Supplementary note: serial substitutions in an antibody Fv against a filamentous hemagglutinin N-terminal domain-containing protein from Providencia

The target is a filamentous hemagglutinin N-terminal domain-containing protein from Providencia, and the binder is an antibody Fv.

Target sequence: MILNEINSNSATTLNGMIEVAGGKAQVIVANASGITCNNCGFINTNRTTLTTGKVELANEGSIANYNVQQGKIAINGRLDTNSPTDLIARSVAINGI

Starting binder, heavy and light variable chains: VH: EVQLVQSGAEVKKPGESLRISCKGSGYTFTASRIEWVRQMPGKGLEWMGDILLLNSNTNYSPSFQGHVTISADKSISTAYLQWSSLKASDTAMYYCARENVTTGEDLAYWGQGTLVTVSS VL: DIVMTQTPLSLPVTPGEPASISCKSSQSLLNKGLKIKDLTWYLQKPGQSPQLLIYWASKRASGVPDRFSGSGSGTDFTLKISRVEAEDVGVYYCQNTGGTTYTFGQGTKLEIK

A model of the two together, with the target as the first chain:
Amino acid sequence: MILNEINSNSATTLNGMIEVAGGKAQVIVANASGITCNNCGFINTNRTTLTTGKVELANEGSIANYNVQQGKIAINGRLDTNSPTDLIARSVAINGI
Amino acid sequence: EVQLVQSGAEVKKPGESLRISCKGSGYTFTASRIEWVRQMPGKGLEWMGDILLLNSNTNYSPSFQGHVTISADKSISTAYLQWSSLKASDTAMYYCARENVTTGEDLAYWGQGTLVTVSS
Amino acid sequence: DIVMTQTPLSLPVTPGEPASISCKSSQSLLNKGLKIKDLTWYLQKPGQSPQLLIYWASKRASGVPDRFSGSGSGTDFTLKISRVEAEDVGVYYCQNTGGTTYTFGQGTKLEIK
């Protein structure tokens, strides 16, 4: 599991392809300030999660919950992935801004 | 066709419990939220809170925190608004609404409303 | 909580004339991450559920006539109707649609005089 949890006042902007080096992994991008995908994608993932929720871990280290209080996700153009993909936010705009 | 259908009108007495429902139909993404809005007779709209159907994550207005419970059963695309003990001041119209996750329009779809009357 | 203040609360208008409704928020509604403004306008016609008019401060929802327009920045927002028609009668609401709480303004009742 690769967890990229951002604690800033700036949204995350994903441009282009993001590839997991080595074996396939779950990738989680978490930013409560928002996430924009501008023709983005993921390579060599077994699950992709984009969330504005706070990631809550169980005692054994698995994901227990995504606590969503704020934030929006926009997909501008394509989101290319060959794995199950979660968009978990207070609101979502699949046709972009 | 996306539609939100609410349960029928209710006439209750103070102290009784109540659960009203909002059922979505059509093609929907479970990542969207259902919102509850109160309108007291002759008054404006008040945001009560919302729920993400995917994981039942809730957000409440401070004015309604602890006074109502918002829940969902995503297997039947249904959100609920519930009181454990109604007050006469709960007499109002209650709307559910949801965003359009394709366009990002906030509260693009509204239910028909559920009138709740609480009187002795 | 973000307080939303509408003015005027009552707006009598002659048919064919313009109308303007102000909405002020207690905090900025600029969504810096998405570069949108988290301000939404609704109309509730008599006896009906609310209907969406404008989202992201200035974008008309599907099916909304182009005589409706929204503008504003930061904390100050305006809904304009270029030529009021009889079907425009009702109560107009602004709403903060960002942050954690989604507060409505008090409403502006538009009436034909």
């Amino acid at each position: 599991m690769i967890l990229n949890e951002i604690n800033s006042n700036s949204a995350t902007t994903l441009n282009g392809m993001i590839e997991v080096a080595g074996g396939k992994a779950q990738v989680i991008v978490a930013n409560a300030s928002g996430i924009t995908c501008n023709n983005c994608g993921f390579i060599n993932t077994n699950r992709t999660t984009l969330t504005t929720g706070k990631v809550e871990l169980a005692n054994e280290g698995s994901i227990a919950n995504y606590n969503v209080q704020q934030g929006k996700i926009a997909i501008n153009g394509r989101l290319d992935t060959n794995s199950p993909t979660d968009l978990i936010a207070r609101s979502v705009a699949i046709n972009g801004i | 066709e996306v539609q939100l259908v609410q349960s029928g009108a209710e006439v209750k007495k103070p102290g009784e419990s109540l659960r009203i429902s909002c059922k979505g139909s059509g093609y929907t993404f479970t990542a969207s939220r259902i919102e509850w809005v109160r309108q007291m007779p002759g008054k404006g709209l008040e945001w009560m809170g919302d729920i993400l159907l995917l994981n039942s994550n809730t957000n409440y207005s401070p004015s309604f925190q602890g006074h109502v419970t918002i829940s969902a059963d995503k297997s039947i695309s249904t959100a609920y608004l519930q009181w454990s003990s109604l007050k006469a001041s709960d007499t109002a119209m209650y709307y559910c609404a949801r965003e359009n996750v394709t366009t990002g329009e906030d509260l693009a779809y509204w239910g028909q409303g559920t009138l709740v009357t609480v009187s002795s | 909580d973000i307080v939303m203040t509408q003015t005027p609360l009552s707006l009598p208008v002659t048919p064919g004339e313009p109308a303007s409704i102000s909405c002020k928020s207690s905090q900025s509604l600029l969504n810096k991450g998405l570069k949108i403004k988290d301000l939404t306008w609704y109309l509730q016609k008599p006896g009906q559920s609310p209907q969406l008019l404008i989202y992201w401060a200035s974008k008309r929802a599907s099916g909304v006539p182009d005589r409706f327009s929204g503008s504003g920045s930061g904390t100050d927002f305006t809904l304009k109707i270029s030529r009021v028609e009889a079907e425009d009668v009702g109560v107009y609401y602004c709403q903060n649609t960002g942050g954690t709480t989604y507060t409505f303004g008090q409403g502006t009742k538009l009436e034909i005089k």

No laboratory binding measurement enters this note; the structures and the effects described are all computed predictions. Binder residues carry the prefix H: or L:, residues without a prefix are the target's, and numbering runs sequentially along each chain.

Trial 1. For the H:Ala31 to Leu, L:Gly33 to Val variant, binding to the target probably deteriorates, and by a large margin. The current lead remains the starting design. H:Ala31 lies in CDR-H1, lightly touching the target's Leu87 and Ala89; L:Gly33 lies in CDR-L1, close to Ala11 and Thr36. With both substitutions in place the model no longer settles on a reliable placement, so the new contacts cannot be read. Both changes add bulk where the binder had little or none, and crowding is a plausible cause, though the trial cannot say at which site.

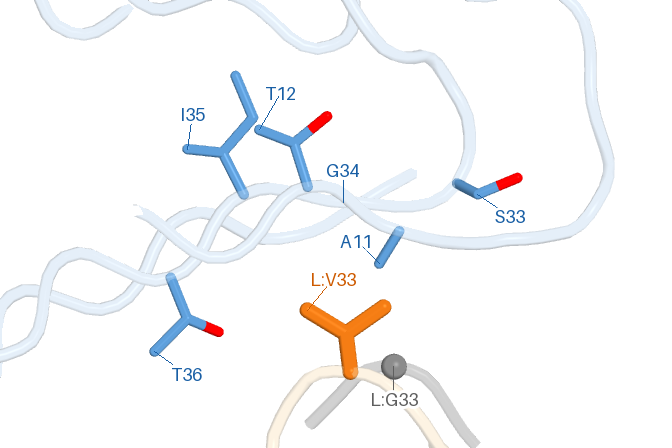
Close-up of the L:Gly33 to Val substitution near target residues Ala11, Thr12, Ser33, Gly34, Ile35 and Thr36, with the old side chain in gray, the new one in orange and the target's residues in blue. Dashes in these pictures mark polar contacts in a single prediction; only those that persist from model to model count as bonds in the text.

Trial 2. Mutant H:Phe29 to Tyr, H:Thr102 to Arg, H:Asp106 to Gly; predicted target binding diminished. The drop is plain, and the current lead is unchanged. In CDR-H1, H:Phe29 packs against Ile94, whereas Tyr29 holds no steady contact. In CDR-H3, H:Thr102 pairs backbone to backbone with Ile94 and Asn95 and packs on Asn95; Arg102 keeps only the pairing with Asn95. H:Asp106 forms a salt bridge with Lys72, which Gly106 cannot replace because it has no charge. H:Arg33 also loses its hydrogen bond to the backbone of Arg90. The missing charge at 106 may contribute, but the three effects are not separable here.

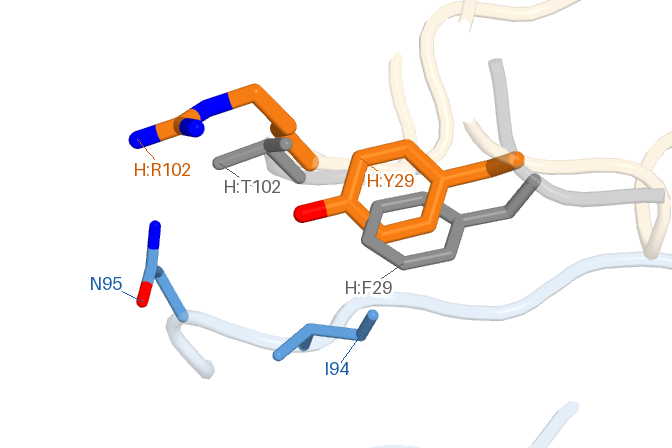
Close-up of the H:Thr102 to Arg and H:Phe29 to Tyr substitutions near target residues Ile94 and Asn95.

Trial 3. The entry for H:Asn57 to Thr with H:Asp106 to Trp lists its predicted effect on binding as strongly unfavorable. The current lead stays as it was. H:Asn57, in CDR-H2, hydrogen-bonds to Asn67 and to the backbone of Val68 while packing on both residues. H:Asp106, in CDR-H3, holds its salt bridge with Lys72. The variant has no dependable modelled pose, so the fate of these contacts is unknown. One likely factor is that Trp, being neutral, cannot pair with the positive charge of Lys72; the share due to Thr57 remains open.

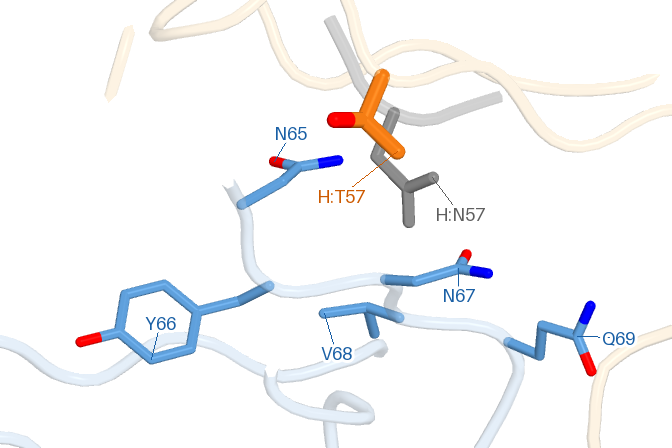
Close-up of the H:Asn57 to Thr substitution, laid onto the earlier design's pose, near target residues Asn65, Tyr66, Asn67, Val68 and Gln69.

Trial 4. Here L:Asn31 to Asp raises predicted binding by a large margin, and the variant becomes the current lead. The residue sits in CDR-L1, where Asn31 only grazes Lys72, and Asp31 does the same. Elsewhere, H:Val101 gains packing on Val92, while H:Asn57 loses its hydrogen bond to Asn67 and H:Asp106 loses its salt bridge with Lys72. A negative charge near the positive Lys72 is a reasonable inference for the improvement, but the listed contacts alone do not account for its size.

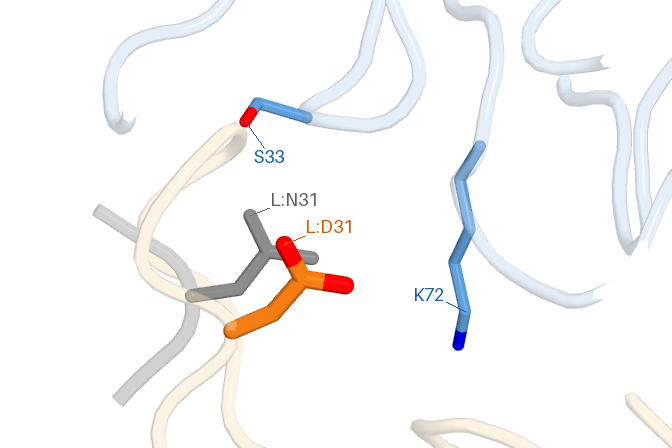
Close-up of the L:Asn31 to Asp substitution near target residues Ser33 and Lys72.

Trial 5. In this model, L:Leu34 to Phe with L:Thr100 to Ala appears to leave the binder much worse at binding the target. The lead from trial 4 stands. In CDR-L1, Phe34 keeps the packing of Leu34 on Lys72, Ala74 and Ile97 and adds Gly34. In CDR-L3, Ala100 still packs on Gln69 and still makes its backbone hydrogen bond to Arg90, with a new backbone pairing to Gln69. L:Asp31 and L:Ile36 also gain packing on Lys72. Against this, H:Asn59 loses its hydrogen bond to the backbone of Val68, H:Glu99 its hydrogen bond to Ser91, and L:Thr97 its backbone hydrogen bond to Lys72. These polar losses may outweigh the gains, but neither substitution can be blamed separately.

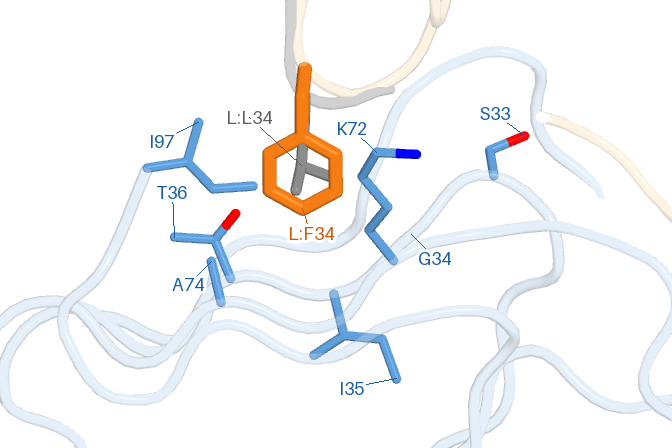
Close-up of the L:Leu34 to Phe substitution near target residues Ser33, Gly34, Ile35, Thr36, Lys72, Ala74 and Ile97.

Trial 6. For the H:Val101 to Trp, L:Asp38 to Gln variant, binding to the target probably deteriorates, again by a large margin in the prediction. The current lead is retained. H:Val101, in CDR-H3, packs on Val92 and pairs backbone to backbone with Ile94; L:Asp38, in CDR-L1, forms a salt bridge with Lys72. The altered binder is not placed with confidence. Gln is polar but uncharged, so the loss of the salt bridge is one probable factor, and the much larger Trp101 may be another.

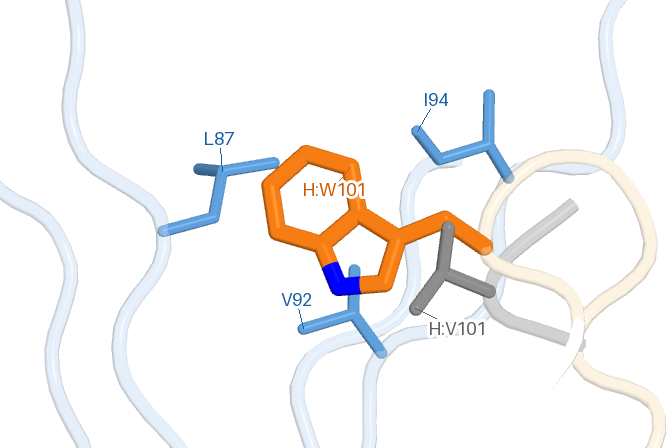
Close-up of the H:Val101 to Trp substitution near target residues Leu87, Val92 and Ile94.

Trial 7. Mutant H:Ala31 to Leu, H:Asp106 to Ser, L:Asp38 to Ile; predicted target binding greatly diminished. The lead does not change. In that lead H:Ala31 has no steady contact, H:Asp106 lies lightly against Lys72 and Ser91, and L:Asp38 carries the salt bridge with Lys72. No trustworthy arrangement emerges for the triple variant. Two acidic side chains near Lys72 are removed together, which probably weakens the charge match there, although the contribution of Leu31 is not isolated.

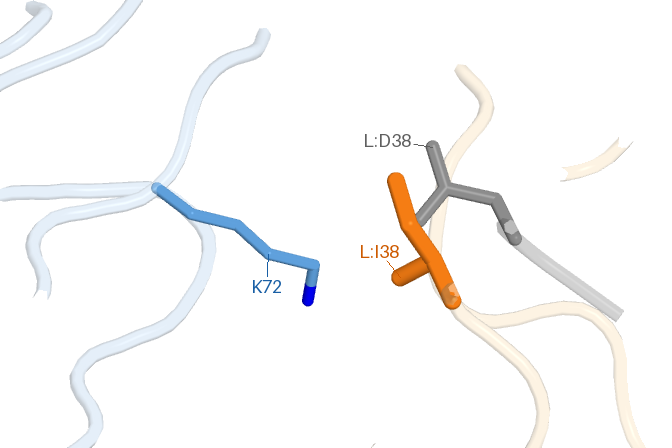
Close-up of the L:Asp38 to Ile substitution near target residue Lys72.

Trial 8. The entry for H:Leu54 to Lys with H:Asn59 to Pro lists its predicted effect on binding as strongly unfavorable. The current lead is kept. Both positions are in CDR-H2. Leu54 packs on Ile88, while Lys54 instead forms a salt bridge with Asp86. Asn59 packs on Arg90 and hydrogen-bonds to the backbone of Val68; Pro59 keeps the packing only, as its side chain has no polar group to offer. H:Asn55 also loses its hydrogen bond to Asn65, and L:Thr100 its packing on Gln69. The new salt bridge evidently does not compensate in the model, but the cost is shared between two substitutions.

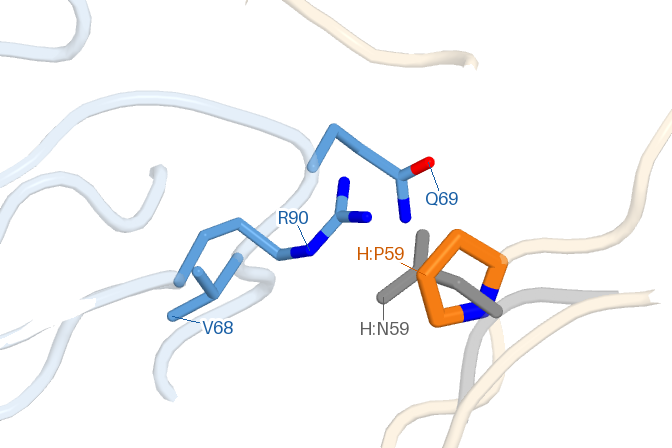
Close-up of the H:Asn59 to Pro substitution near target residues Val68, Gln69 and Arg90.

Trial 9. Here H:Val101 to Ile with L:Asp31 to Ile lowers predicted binding by a large margin, and the lead from trial 4 persists. H:Val101 packs on Val92 and pairs through its backbone with Ile94; L:Asp31 sits lightly against Lys72. The model finds no pose for the variant that can be relied on. Ile31 removes the negative charge introduced in trial 4, a likely contributor, whereas Val to Ile is a modest enlargement whose effect cannot be judged from this pair.

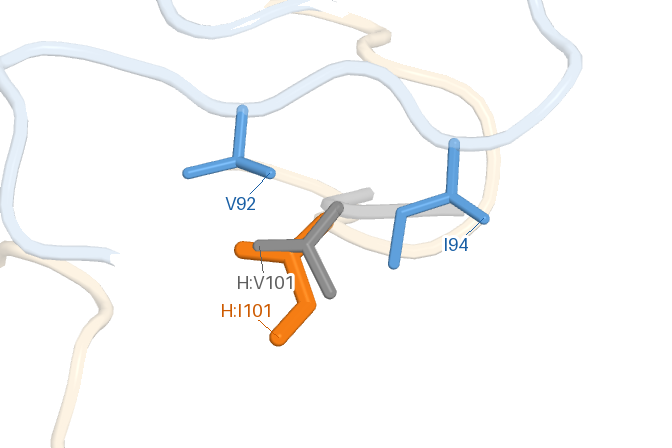
Close-up of the H:Val101 to Ile substitution near target residues Val92 and Ile94.

Trial 10. In this model, H:Leu52 to Arg with H:Val101 to Arg appears to leave the binder much worse at binding the target. The current lead is unaltered. In CDR-H2, Leu52 packs on Val68; Arg52 exchanges this for hydrogen bonds to the backbone of Ala89 and Arg90. In CDR-H3, Arg101 keeps the packing on Val92 and the pairing with Ile94, and adds a hydrogen bond to the backbone of Leu87. L:Gly99 gains a backbone hydrogen bond to Arg90. Lost are the packing of H:Leu54 on Ile88, the hydrogen bond of H:Asn55 to Asn65 and the packing of H:Asn59 on Arg90. Placing further positive charge near Arg90 may be unfavorable despite the added hydrogen bonds.

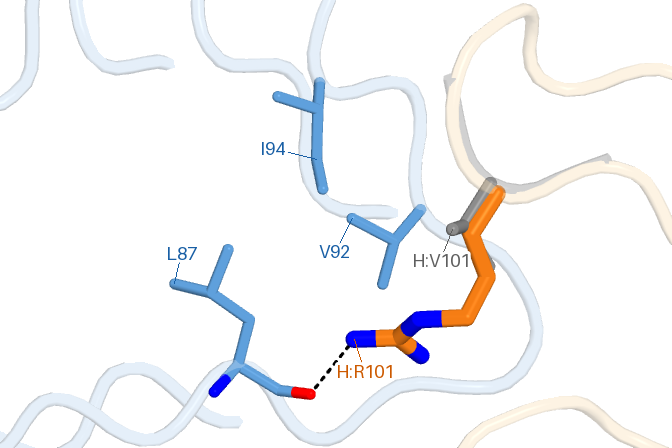
Close-up of the H:Val101 to Arg substitution near target residues Leu87, Val92 and Ile94.

Trial 11. For the H:Leu52 to Ile, L:Thr100 to Asn variant, binding to the target probably deteriorates, plainly but less severely than in trial 10. The lead is retained. Ile52 packs on Val68 as Leu52 does, and Asn100 preserves both the packing on Gln69 and the backbone hydrogen bond to Arg90. L:Ile36 even gains packing on Lys72. The contacts therefore give no explanation for the predicted decline.

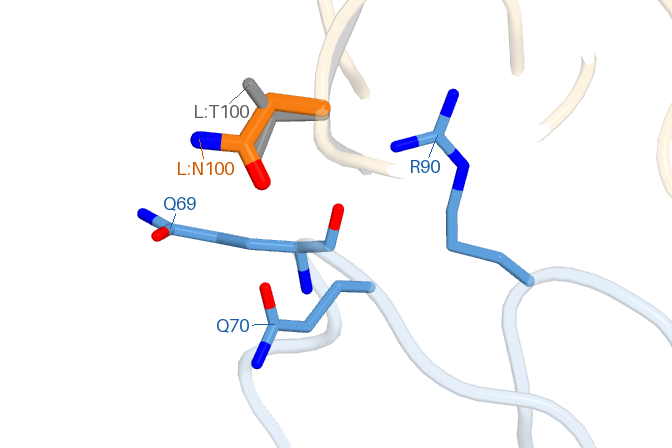
Close-up of the L:Thr100 to Asn substitution near target residues Gln69, Gln70 and Arg90.

Trial 12. Mutant L:Thr100 to Ala; predicted target binding greatly diminished. This substitution, previously seen only beside L:Phe34, is now alone, and the current lead stays. Ala100 retains the packing on Gln69 and the backbone hydrogen bond to Arg90, and adds backbone pairing with Gln69. H:Asn57 gains a hydrogen bond to Asn67, and L:Gly99 a backbone hydrogen bond to Arg90. The losses are in the heavy chain: H:Asn59 no longer packs on Arg90, H:Glu99 no longer hydrogen-bonds to Ser91, and H:Val101 no longer packs on Val92. These accompany the drop, but local contacts at position 100 do not explain it.

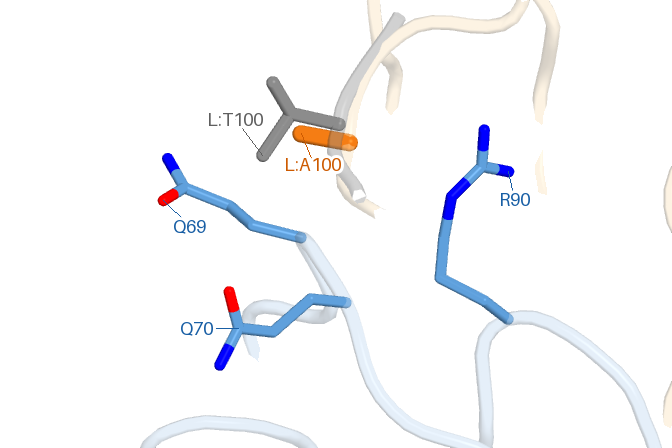
Close-up of the L:Thr100 to Ala substitution near target residues Gln69, Gln70 and Arg90.

Trial 13. The entry for H:Gly104 to Asp with L:Asp31 to Ile lists its predicted effect on binding as strongly unfavorable. The lead is unchanged. H:Gly104, in CDR-H3, lightly touches Val92 and Ala93, and L:Asp31 lies near Lys72. The modelled pose is too uncertain to interpret. A charged side chain facing nonpolar Val92 and Ala93 is a poor match in principle, and Ile31 again removes a negative charge near Lys72; the two causes remain mixed.

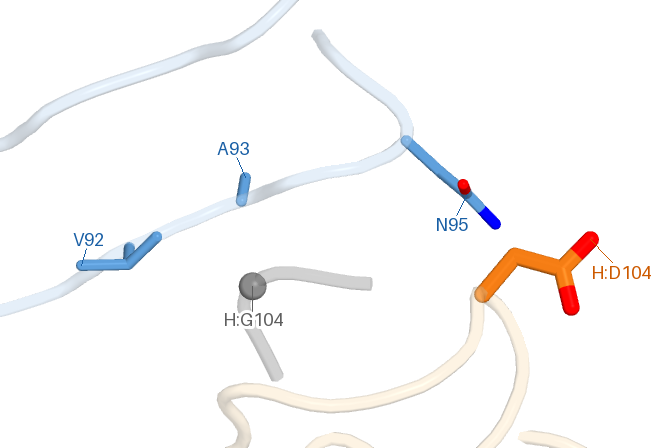
Close-up of the H:Gly104 to Asp substitution, laid onto the earlier design's pose, near target residues Val92, Ala93 and Asn95.

Trial 14. Here L:Gly33 to Leu lowers predicted binding by a large margin, and the current lead holds. Gly33 only brushes Ala11 and Ser33, whereas Leu33 packs on Ser10 and Ala11. At the same time H:Val101 loses its packing on Val92 and H:Thr102 its packing on Asn95. The added bulk probably buys local contact at the expense of the heavy chain's fit. As a single substitution, this ties the effect to position 33 itself.

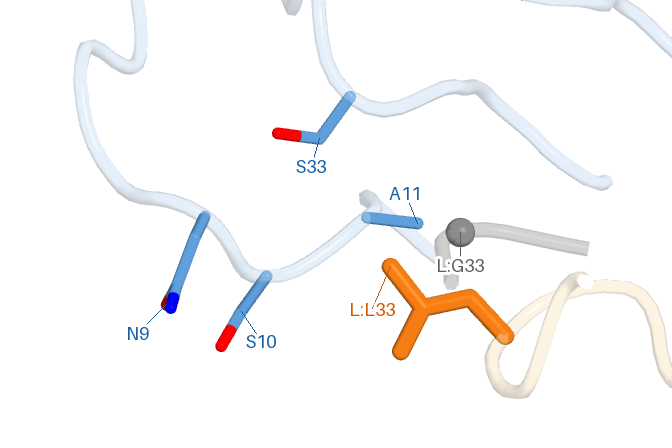
Close-up of the L:Gly33 to Leu substitution near target residues Asn9, Ser10, Ala11 and Ser33.

Trial 15. In this model, H:Gly104 to Ser appears to leave the binder much worse at binding the target. The lead from trial 4 remains. Gly104 rests lightly against Val92 and Ala93, and with Ser104 the complex has no pose firm enough to describe. Ser is small, so the result suggests that position 104 tolerates little beyond Gly, in line with the Asp104 pair in trial 13.

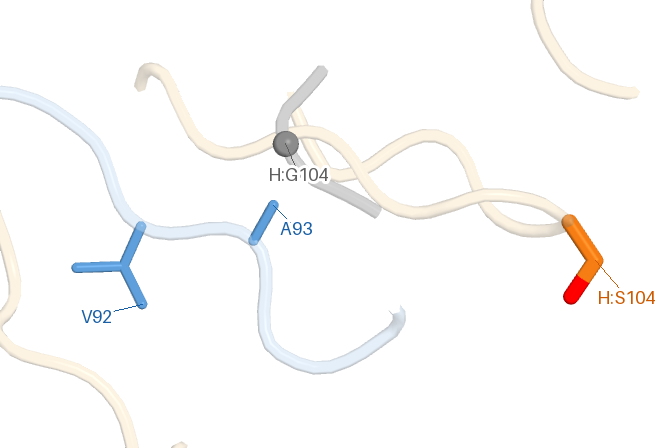
Close-up of the H:Gly104 to Ser substitution, laid onto the earlier design's pose, near target residues Val92 and Ala93.

Trial 16. For the H:Arg33 to Phe, H:Leu54 to Phe variant, binding to the target probably improves, by a plain margin, and the pair is carried forward as the current lead. In CDR-H1, Arg33 packs on Arg90 and hydrogen-bonds to its backbone, but also brings like charge close to it. Phe33 gives up the hydrogen bond and packs on Val68 and Arg90. In CDR-H2, Phe54 packs on Ile88 as Leu54 does. L:Gly99 gains a backbone hydrogen bond to Arg90, and L:Thr100 loses its packing on Gln69. Relief of the charge repulsion at Arg90 is a likely reason, though the two substitutions are not tested apart.

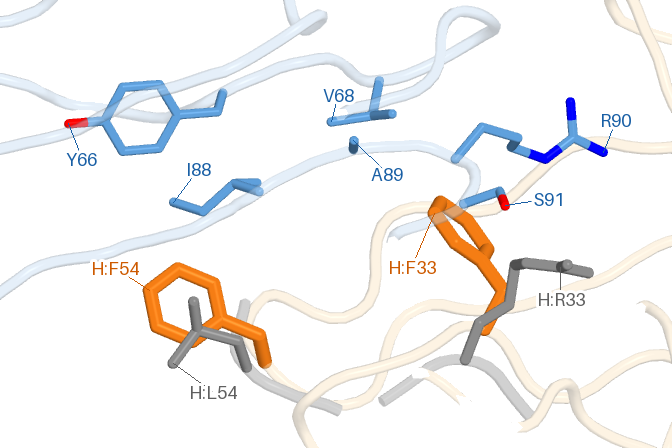
Close-up of the H:Arg33 to Phe and H:Leu54 to Phe substitutions near target residues Tyr66, Val68, Ile88, Ala89, Arg90 and Ser91.

Trial 17. Mutant H:Asn57 to Gln, H:Thr102 to Tyr, L:Thr100 to Ala; predicted target binding enhanced. The gain is plain, and the triple variant becomes the current lead. Gln57 keeps the contacts of Asn57 with Asn67 and Val68 and adds a hydrogen bond to Asn67. Tyr102 retains the backbone pairing with Ile94 and Asn95 and now packs on Ile94. Ala100 exchanges its backbone hydrogen bond to Arg90 for backbone pairing with Gln69. H:Glu35 gains a salt bridge with Arg90, and L:Asp31 and L:Ile36 gain packing on Lys72. H:Asn59 loses its contacts with Val68 and Arg90, and L:Thr97 its backbone hydrogen bond to Lys72. The additional polar and nonpolar contacts plausibly outweigh these losses. Ala100 alone is unfavorable in trial 12, so its effect appears to depend on its surroundings.

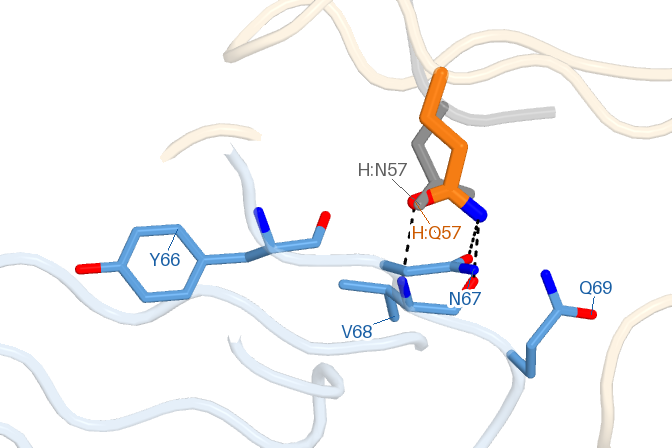
Close-up of the H:Asn57 to Gln substitution near target residues Tyr66, Asn67, Val68 and Gln69.

The variant from trial 17 is the overall best. It differs from the starting design by six substitutions and is predicted to bind far better.

Final binder, heavy and light variable chains: VH: EVQLVQSGAEVKKPGESLRISCKGSGYTFTASFIEWVRQMPGKGLEWMGDILLFNSQTNYSPSFQGHVTISADKSISTAYLQWSSLKASDTAMYYCARENVYTGEDLAYWGQGTLVTVSS VL: DIVMTQTPLSLPVTPGEPASISCKSSQSLLDKGLKIKDLTWYLQKPGQSPQLLIYWASKRASGVPDRFSGSGSGTDFTLKISRVEAEDVGVYYCQNTGGATYTFGQGTKLEIK

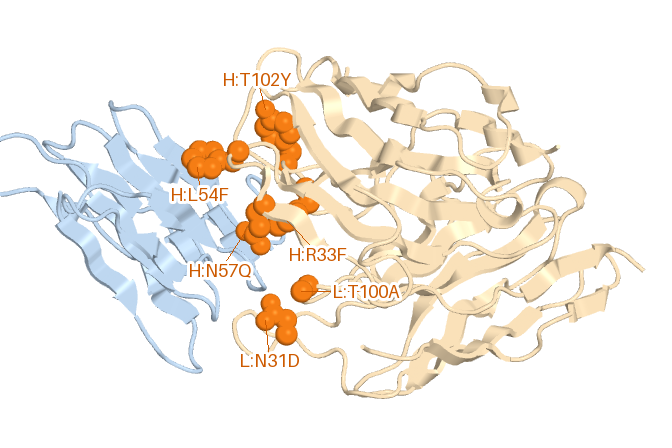
The whole final complex, with the target in pale blue, the binder in pale orange and the side chains that differ from the start shown as orange spheres.

What this target wants from a binder, as far as the predictions show, is negative charge at two basic residues and close nonpolar packing between them. At Lys72, the predictions favor acidic side chains at L:31 and L:38. Asp31 is supported by a single substitution; every neutral replacement at L:38 fails, though always in company. H:Asp106 is less certain, since its salt bridge is already absent from the trial 4 lead. At Arg90, H:Asp50 and H:Glu35 supply the charge in the final model, and an aromatic residue at H:33 appears preferable to Arg.

Nonpolar side chains suit H:54 against Ile88, H:101 against Val92, and L:34, L:36 and L:56 around Ile97. At H:101, Trp, Ile and Arg all accompany large losses, so Val is the cautious choice. Along the edge formed by Asn65, Asn67 and Val68, amide side chains at H:55 and H:57 fit well, with Gln57 part of the final gain. Tyr at H:102 is likewise favored only as part of that combination.

The predictions advise against side chains at L:Gly33 and H:Gly104, where Leu and Ser respectively are costly even alone. They also disfavor added positive charge near Arg90 and loss of acidic groups near Lys72. Position L:100 calls for caution: Ala is harmful in one background and part of a gain in another, so substitutions there are best judged again whenever the surrounding residues change.